# Designing a minibinder against a Vagococcus acetyltransferase

The target is an acetyltransferase from Vagococcus.

Target sequence: MKRATKEQGNQIFELYKTLINSQANLEPYFFKEAEQTKKFIKEMIMDELSDFLIVEEGNHVLGFLAIREVTSPEYPMFRKRKSAYILDLVVLPSQRRMGYAKELLESAISWQEERKLEYLELCVLSSNKEAQKLYESIGFEPFSHQMILKN

Starting binder: MSKKEKLKKEMKKLRKQLKALKKQMKEVKKFMKYQIGIARMHLQKEYRLLQTVYMMVLAEYAEVKEEYNR

In silico complex, binder last:
């Protein structure tokens, strides 16, 4: 498991462009081109409750996984749980199909286990069938569905 | 324990819940502030859930406080 440092922030910034463009292409009704901020990336790297997990070759970051700790709401209906939430996952397009996304997900499981978090959660677009297949191969199962009626 | 003592104890418990929920909202807002895409949509839903729960607890606190001051 490899964690990003502040010196790798610019490479993470550039990888976010790939992620954002991919989401905008998949669901243009909801998303368009945008940029992540370098300030956010720095704050994620420095925050005790979050990390960017990376895969790299030499000095080149080939992909990252953004992850954070989550605590259940302080209310009687919710059982007290702590979990890891995967915010983002991206691999350079030229580096896909080499097992790096699976490696990042395995790193997320290690990150979860080190912090004694009870489960791992993510959200994936229903139109992103390839990502869904990957997550299922790791052992992820659907928990809930967000439904949309475009009138 | 007297009725008034029970109500005072309940108000203290609810204030503790409100404080914890407000802290949780601050934490989510920190991640949401500059987040984009799917991750931002998720964080916005999480924040809205915490706001809803906060308002529910606040309403309960107001009812208990009103009874205590009767």
């Amino acid at each position: 498991m490899k964690r990003a440092t502040k010196e790798q922030g610019n490479q993470i910034f550039e990888l976010y462009k790939t992620l954002i463009n991919s989401q905008a292409n998949l669901e243009p009704y909801f998303f368009k081109e945008a940029e992540q901020t370098k300030k956010f990336i720095k704050e994620m790297i420095m925050d005790e409750l979050s990390d960017f997990l990376i895969v790299e070759e030499g000095n080149h970051v080939l992909g990252f996984l953004a992850i954070r700790e989550v605590t259940s709401p302080e209310y009687p209906m919710f059982r007290k749980r702590k979990s890891a939430y995967i915010l983002d996952l991206v691999v350079l397009p030229s580096q896909r199909r080499m097992g790096y996304a699976k490696e990042l997900l395995e790193s997320a499981i290690s990150w979860q286990e080190e912090r004694k978090l009870e489960y791992l959660e993510l959200c994936v677009l229903s139109s992103n069938k390839e990502a869904q297949k990957l997550y299922e191969s790791i052992g992820f199962e659907p928990f809930s569905h967000q439904m949309i009626l475009k009138n | 324990m007297s009725k008034k003592e029970k109500l005072k104890k309940e108000m203290k418990k609810l204030r503790k819940q409100l404080k914890a929920l407000k802290k949780q909202m601050k934490e989510v807002k920190k991640f949401m502030k500059y987040q984009i895409g799917i991750a931002r949509m998720h964080l916005q839903k999480e924040y809205r859930l915490l706001q809803t729960v906060y308002m529910m607890v606040l309403a309960e606190y107001a009812e208990v406080k009103e009874e205590y001051n009767r």

All structures and outcomes here are computed predictions rather than measurements, and real binding may differ.

## The binder's loop and its flanking helices

What happens with tyrosine in place of Ile36, in the binder's loop, and aspartate in place of Glu60, in its second helix? Predicted binding is about the same, so the starting design remains the reference, the best design so far. Tyr36 keeps isoleucine's contacts with target Ile20 and Gln36, reaches Ala34 and Glu35, and hydrogen-bonds to the Glu35 backbone. Asp60 only grazes target Tyr75. Extra contacts need not mean a better design.

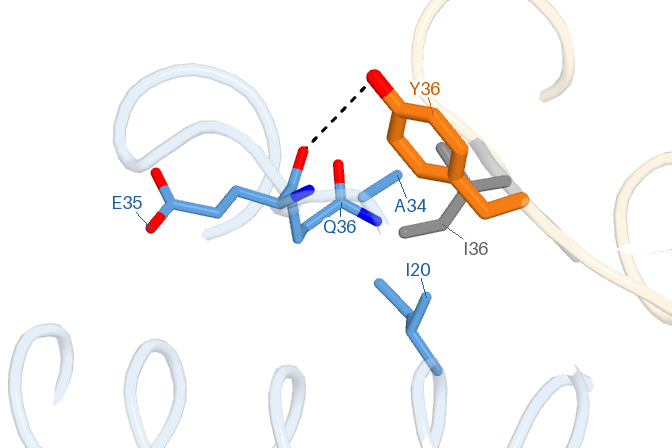
Tyrosine (orange) in place of Ile36 (gray), with target Ile20, Ala34, Glu35 and Gln36 (blue). In every panel, a dashed line is a polar contact in that particular model; a bond that most other predictions lack is treated as absent in the text.

How does the first helix take leucine in place of Gln24 and glutamine in place of Phe31? This mutant is far inferior by the score and cannot be placed reliably on the target. Leucine cannot make Gln24's hydrogen bonds to the backbone of target Ser72 and Glu74, and glutamine lacks the ring that lies against target Met44, Ser50 and Arg68. Either loss could be responsible.

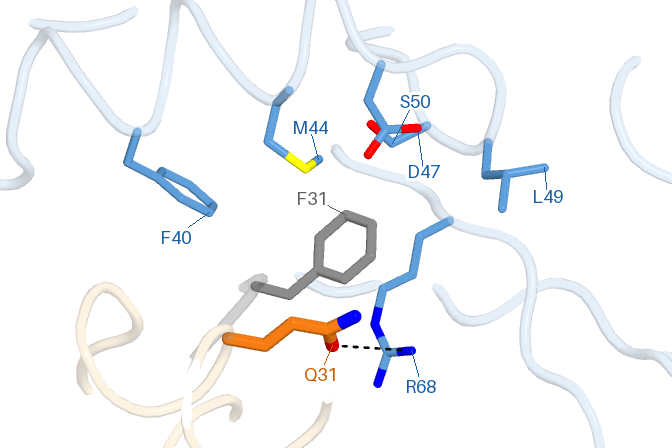
Glutamine in place of Phe31, with target Met44, Asp47, Ser50 and Arg68.

What about asparagine in place of Ile36, with tyrosine in place of Val53 in the second helix? The calculation disfavors the pair and leaves the binding position uncertain. Polar asparagine may suit target Ile20 poorly, or tyrosine may be too bulky where valine meets target Tyr75.

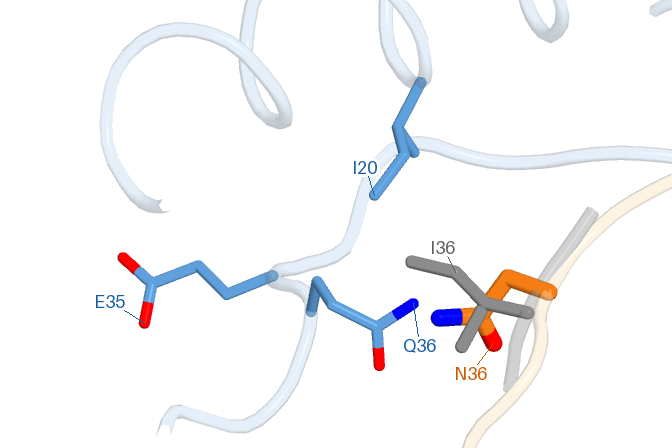
Asparagine in place of Ile36, with target Ile20, Glu35 and Gln36.

What follows from lysine in place of Leu21, in the first helix, and methionine in place of Val53? Predicted binding is far weaker, with no dependable arrangement of the two chains. In the reference, Leu21 rests on target Glu74 and Val53 on target Tyr75. Lysine might seem a natural partner for glutamate, but two long, flexible side chains may hold this target loop less firmly.

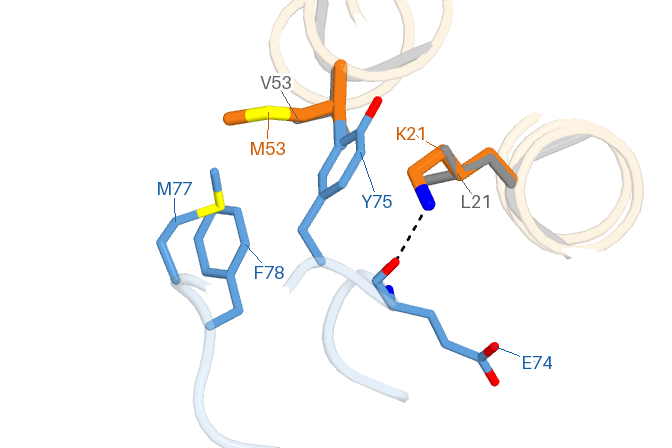
Methionine in place of Val53 and lysine in place of Leu21, with target Glu74, Tyr75, Met77 and Phe78.

And if tyrosine in place of Ile36 comes with leucine in place of Val53? The mutant is far superior by the score and becomes the reference. Tyr36 again hydrogen-bonds to the backbone of target Glu35, while Leu53 reaches target Pro73 as well as Tyr75. Binder Gln17 also gains a hydrogen bond to the backbone of target Glu74. Leucine's extra carbon plausibly fills space beside the two rings, though neither replacement is tested alone.

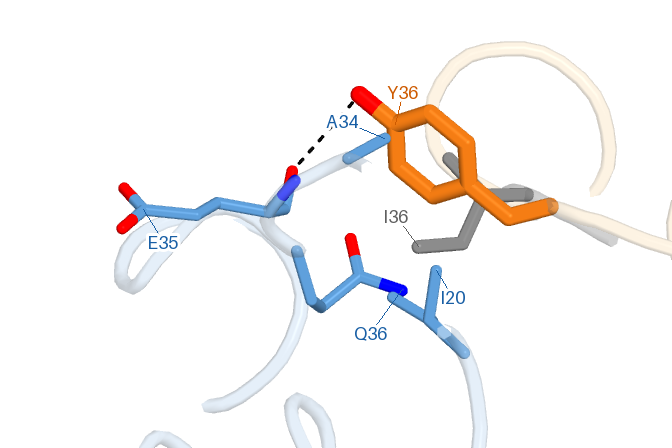
Tyrosine in place of Ile36, with target Ile20, Ala34, Glu35 and Gln36.

## Around the target's Phe40, Leu87 and Asp88

How does the second helix fare with glutamate in place of Ala39 and aspartate in place of His42? Predicted binding weakens. Glu39 hydrogen-bonds to target Gln23 and Asp42 to target Tyr85, but alanine's packing against target Leu87 disappears, and Glu39 lies close to target Asp88. Charge repulsion and the cost of burying acids probably outweigh the new bonds.

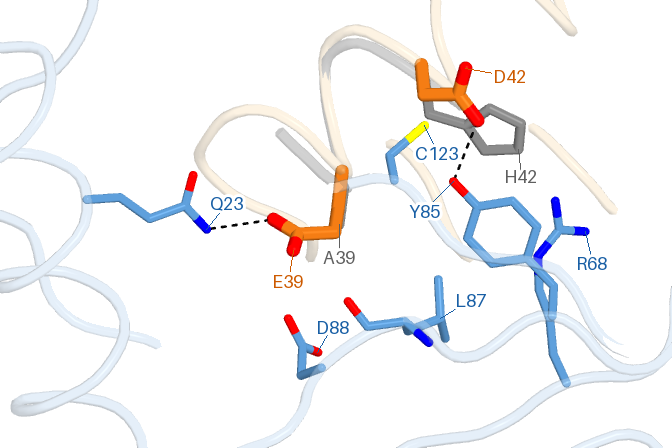
Glutamate in place of Ala39 and aspartate in place of His42, with target Gln23, Tyr85, Leu87 and Asp88.

What comes of valine in place of Ala20, in the first helix, and alanine in place of Gln35, in the loop? The calculation favors this mutant, and both replacements carry forward. Val20 keeps the contact with target Glu74. Ala35 gives up a hydrogen bond to target Asp88 but stays against Phe40. Nearby, binder Tyr34 gains a backbone hydrogen bond to target Thr37, and binder Phe31 trades target Arg68 for Glu43 and Asp47, suggesting that this region settles differently.

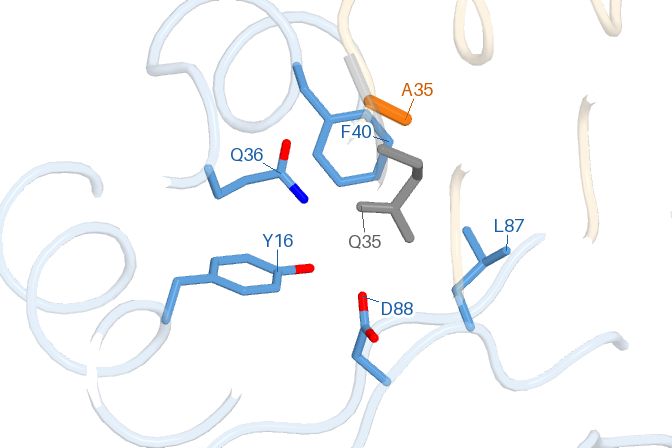
Alanine in place of Gln35, with target Gln36, Phe40, Leu87 and Asp88.

On either side of the loop, what do aspartate in place of Tyr34 and methionine in place of Ile38 do? Predicted binding is stronger, making this the new reference. Asp34 retains the backbone bond to target Thr37 and the packing against Lys39 and Phe40, while Met38, like isoleucine, meets target Gln23 and Leu125. Binder His42 adds a contact with target Leu87. Such similar contacts explain little, although an acid may suit the nearby Lys39.

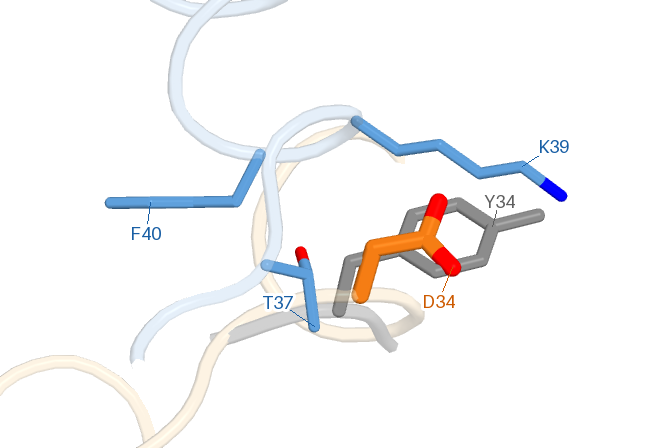
Aspartate in place of Tyr34, with target Thr37, Lys39 and Phe40.

## The target's strands and its Pro73 loop

What is the effect of tyrosine in place of Leu43 and isoleucine in place of Leu53, both in the second helix? By the score, the mutant is inferior. Tyr43 adds target Phe40 to its contacts with Arg68 and Leu87, and Ile53 adds target Phe78. However, binder His42 loses its hydrogen bond to target Tyr85, and binder Phe31 and Met38 leave target Ser50 and Gln23, respectively. The larger ring may displace its neighbors.

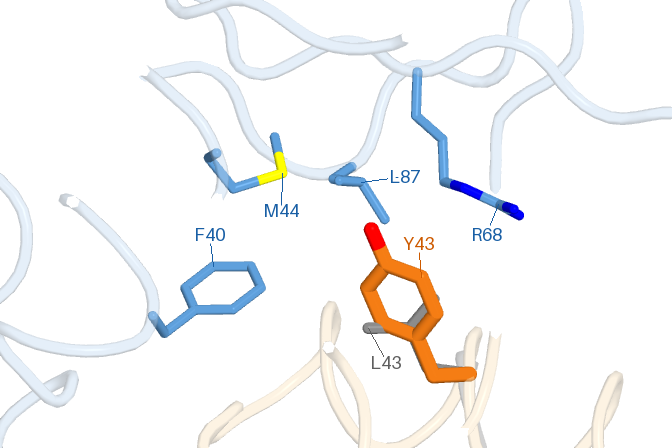
Tyrosine in place of Leu43, with target Phe40, Met44, Arg68 and Leu87.

What if isoleucine in place of Leu53 accompanies tyrosine in place of His42? This pair is disfavored by the calculation. Tyr42 still lies against target Tyr85 and Leu87 but lacks histidine's hydrogen bond to Tyr85. Ile53 again reaches target Phe78. The missing bond, isoleucine's different branching, or both could account for the decline.

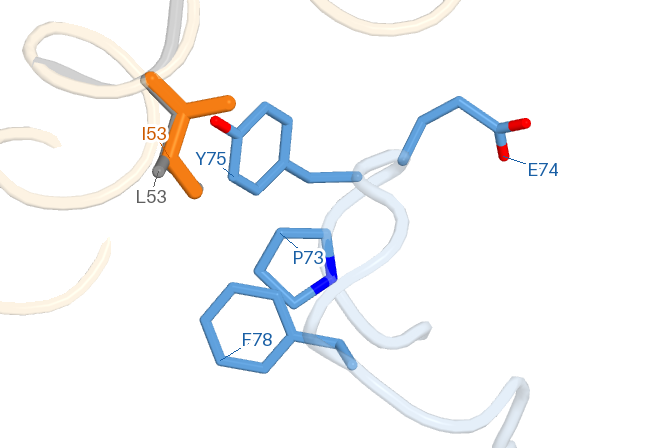
Isoleucine in place of Leu53, with target Pro73, Glu74, Tyr75 and Phe78.

How does glutamine in place of Leu21 combine with tyrosine in place of Leu43? Binding is predicted to be weaker. Gln21 exchanges packing against target Glu74 for a hydrogen bond to its backbone. Tyr43 again reaches target Phe40, and the same contacts with target Ser50 and Gln23 vanish, which supports the idea of crowding.

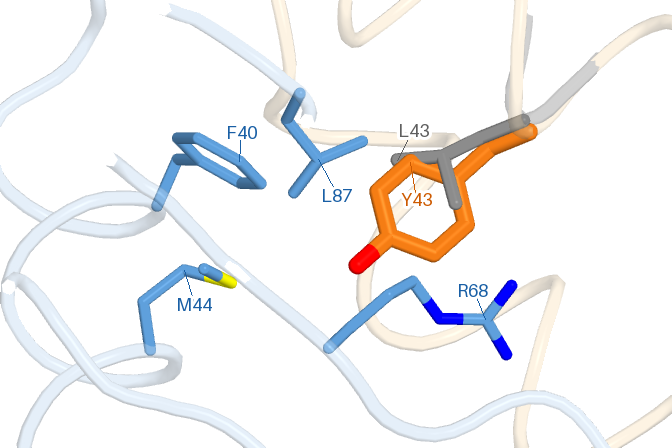
Tyrosine in place of Leu43, with target Phe40, Met44, Arg68 and Leu87.

And glutamine in place of Leu21 with tyrosine in place of His42? The result is inferior by the score. This time Gln21 both touches target Glu74 and bonds to its backbone, while Tyr42 again lacks the hydrogen bond to target Tyr85. That loss is a plausible cause, but a cost from glutamine cannot be excluded.

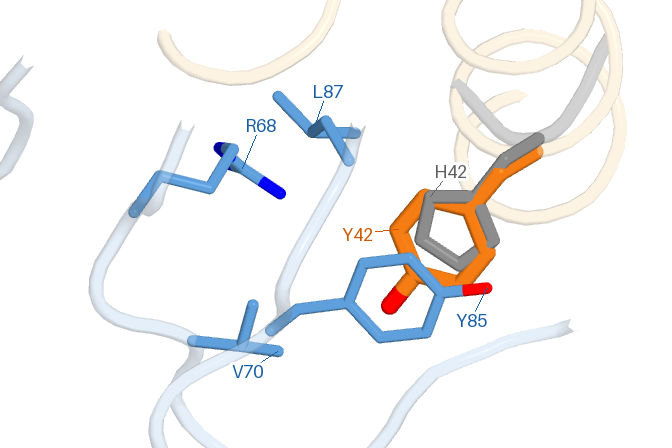
Tyrosine in place of His42, with target Arg68, Val70, Tyr85 and Leu87.

Where do asparagine in place of Leu21 and tryptophan in place of His42 lead? The calculation strongly disfavors them. Asn21 bonds to the backbone of target Glu74 but loses leucine's packing. Trp42 drops the hydrogen bond to target Tyr85 and meets Cys123 instead of Leu87, so its double ring may be too large for histidine's site.

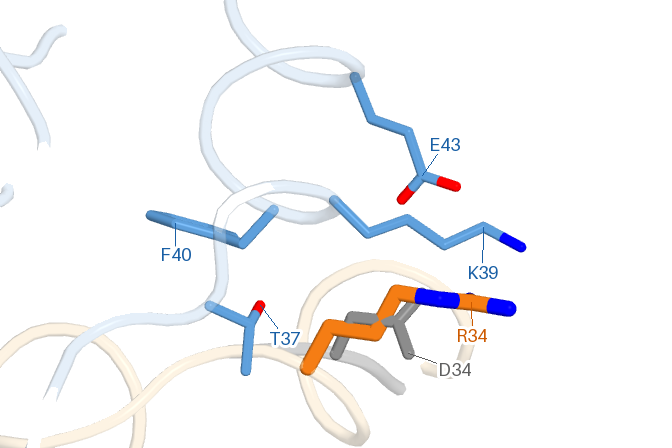
Tryptophan in place of His42, with target Tyr85, Leu87 and Cys123.

## From the target's Gln36 to Asp47, and across to Pro73

What happens with arginine in place of Asp34 and glutamate in place of Leu53? Predicted binding is far weaker, and no trustworthy complex emerges. Judging from the reference, arginine would bring a positive charge beside target Lys39, and glutamate would put a charge where leucine covers target Pro73 and Tyr75.

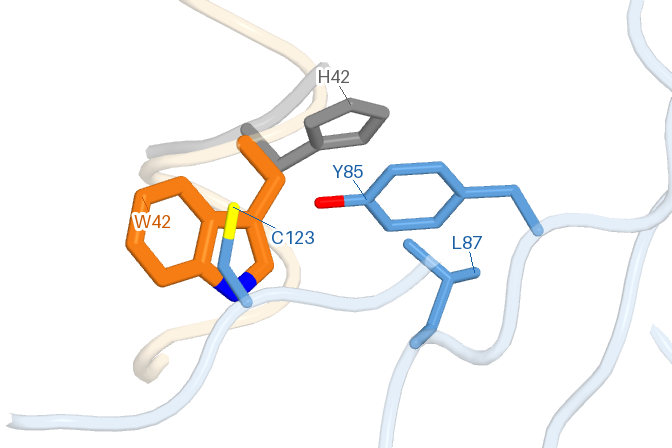
Arginine in place of Asp34, with target Thr37, Lys39, Phe40 and Glu43.

How about glutamate in place of Ala35, with valine in place of Leu50 in the second helix? By the score, this mutant is far inferior. Glu35 hydrogen-bonds to target Gln36 but sits near Asp88, and binder Asp34 approaches target Glu43. The shorter Val50 scarcely reaches target Pro73, on which leucine rests. Repulsion and lost packing may both contribute.

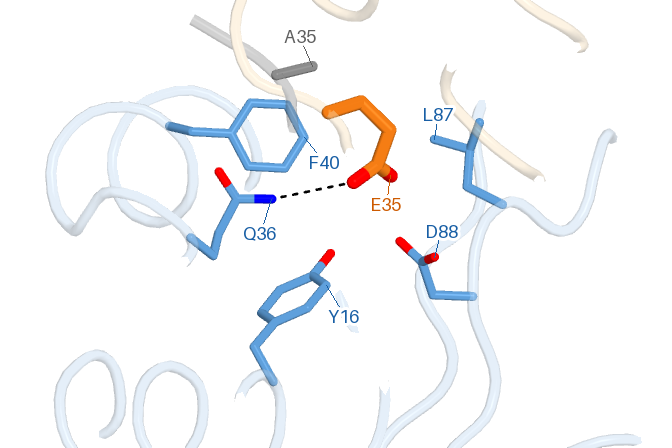
Glutamate in place of Ala35, with target Gln36, Phe40, Leu87 and Asp88.

In the first helix, what comes of valine in place of Leu21 and tyrosine in place of Lys30? Weaker binding is predicted. Val21 still meets target Glu74, and Tyr30 still meets target Glu43, but the salt bridge to target Asp47 is gone. A neutral ring probably suits this acidic patch less well than lysine does.

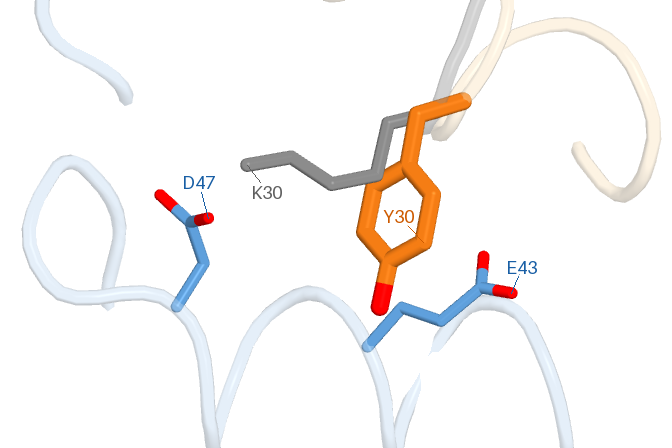
Tyrosine in place of Lys30, with target Glu43 and Asp47.

What do glutamate in place of Leu21 and phenylalanine in place of Tyr36 bring? The mutant is disfavored by the calculation. The contacts do not show why: Glu21 still touches target Glu74, and Phe36 keeps both the packing and the backbone bond with target Gln36. Placing two glutamates together, or removing tyrosine's hydroxyl, might carry a cost.

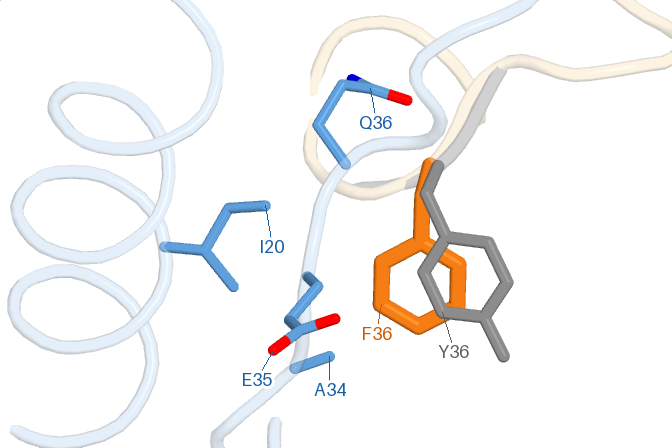
Phenylalanine in place of Tyr36, with target Ile20, Ala34, Glu35 and Gln36.

## The whole interface

The best design overall carries Val20, Asp34, Ala35, Tyr36, Met38 and Leu53. It is far superior to the start by the score, and its interface is predicted with confidence.

Final binder: MSKKEKLKKEMKKLRKQLKVLKKQMKEVKKFMKDAYGMARMHLQKEYRLLQTLYMMVLAEYAEVKEEYNR

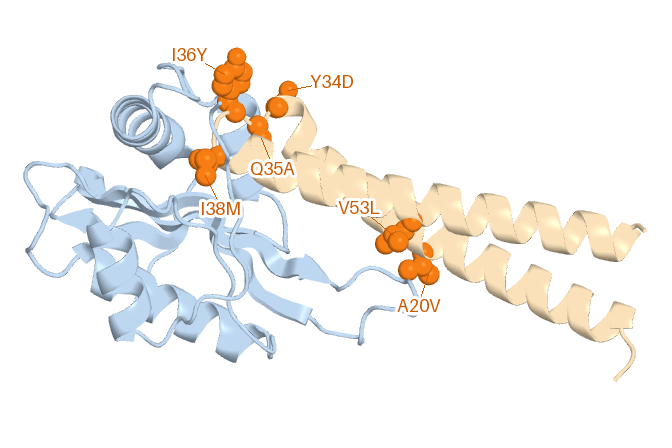
The final complex, with the target pale blue, the binder pale orange and side chains that differ from the start as orange spheres.

Along the target's loop from Ser72 to Phe78, the predictions favor aliphatic side chains, notably leucines at binder positions 21, 50 and 53, with Gln17 and Gln24 bonding to the target's backbone. Against the target helix bearing Phe40 and the residues just beyond it, they favor a positive Lys30, an aromatic Phe31, an acidic Asp34 and a small Ala35. Binder Tyr36 meets target Gln36, and Met38 meets target Gln23 and Leu125. Over the target's strands, the favored set is a small Ala39, a His42 that bonds to target Tyr85, and a Leu43 on target Leu87, while the untested Glu46 pairs with target Arg68.

Because the replacements come in pairs, these individual preferences are inferences. The predictions argue against acids near target Asp88, larger rings at binder positions 42 and 43, polar side chains at 21 and charge at 53. They favor a close fit and compatible charges over simply adding contacts.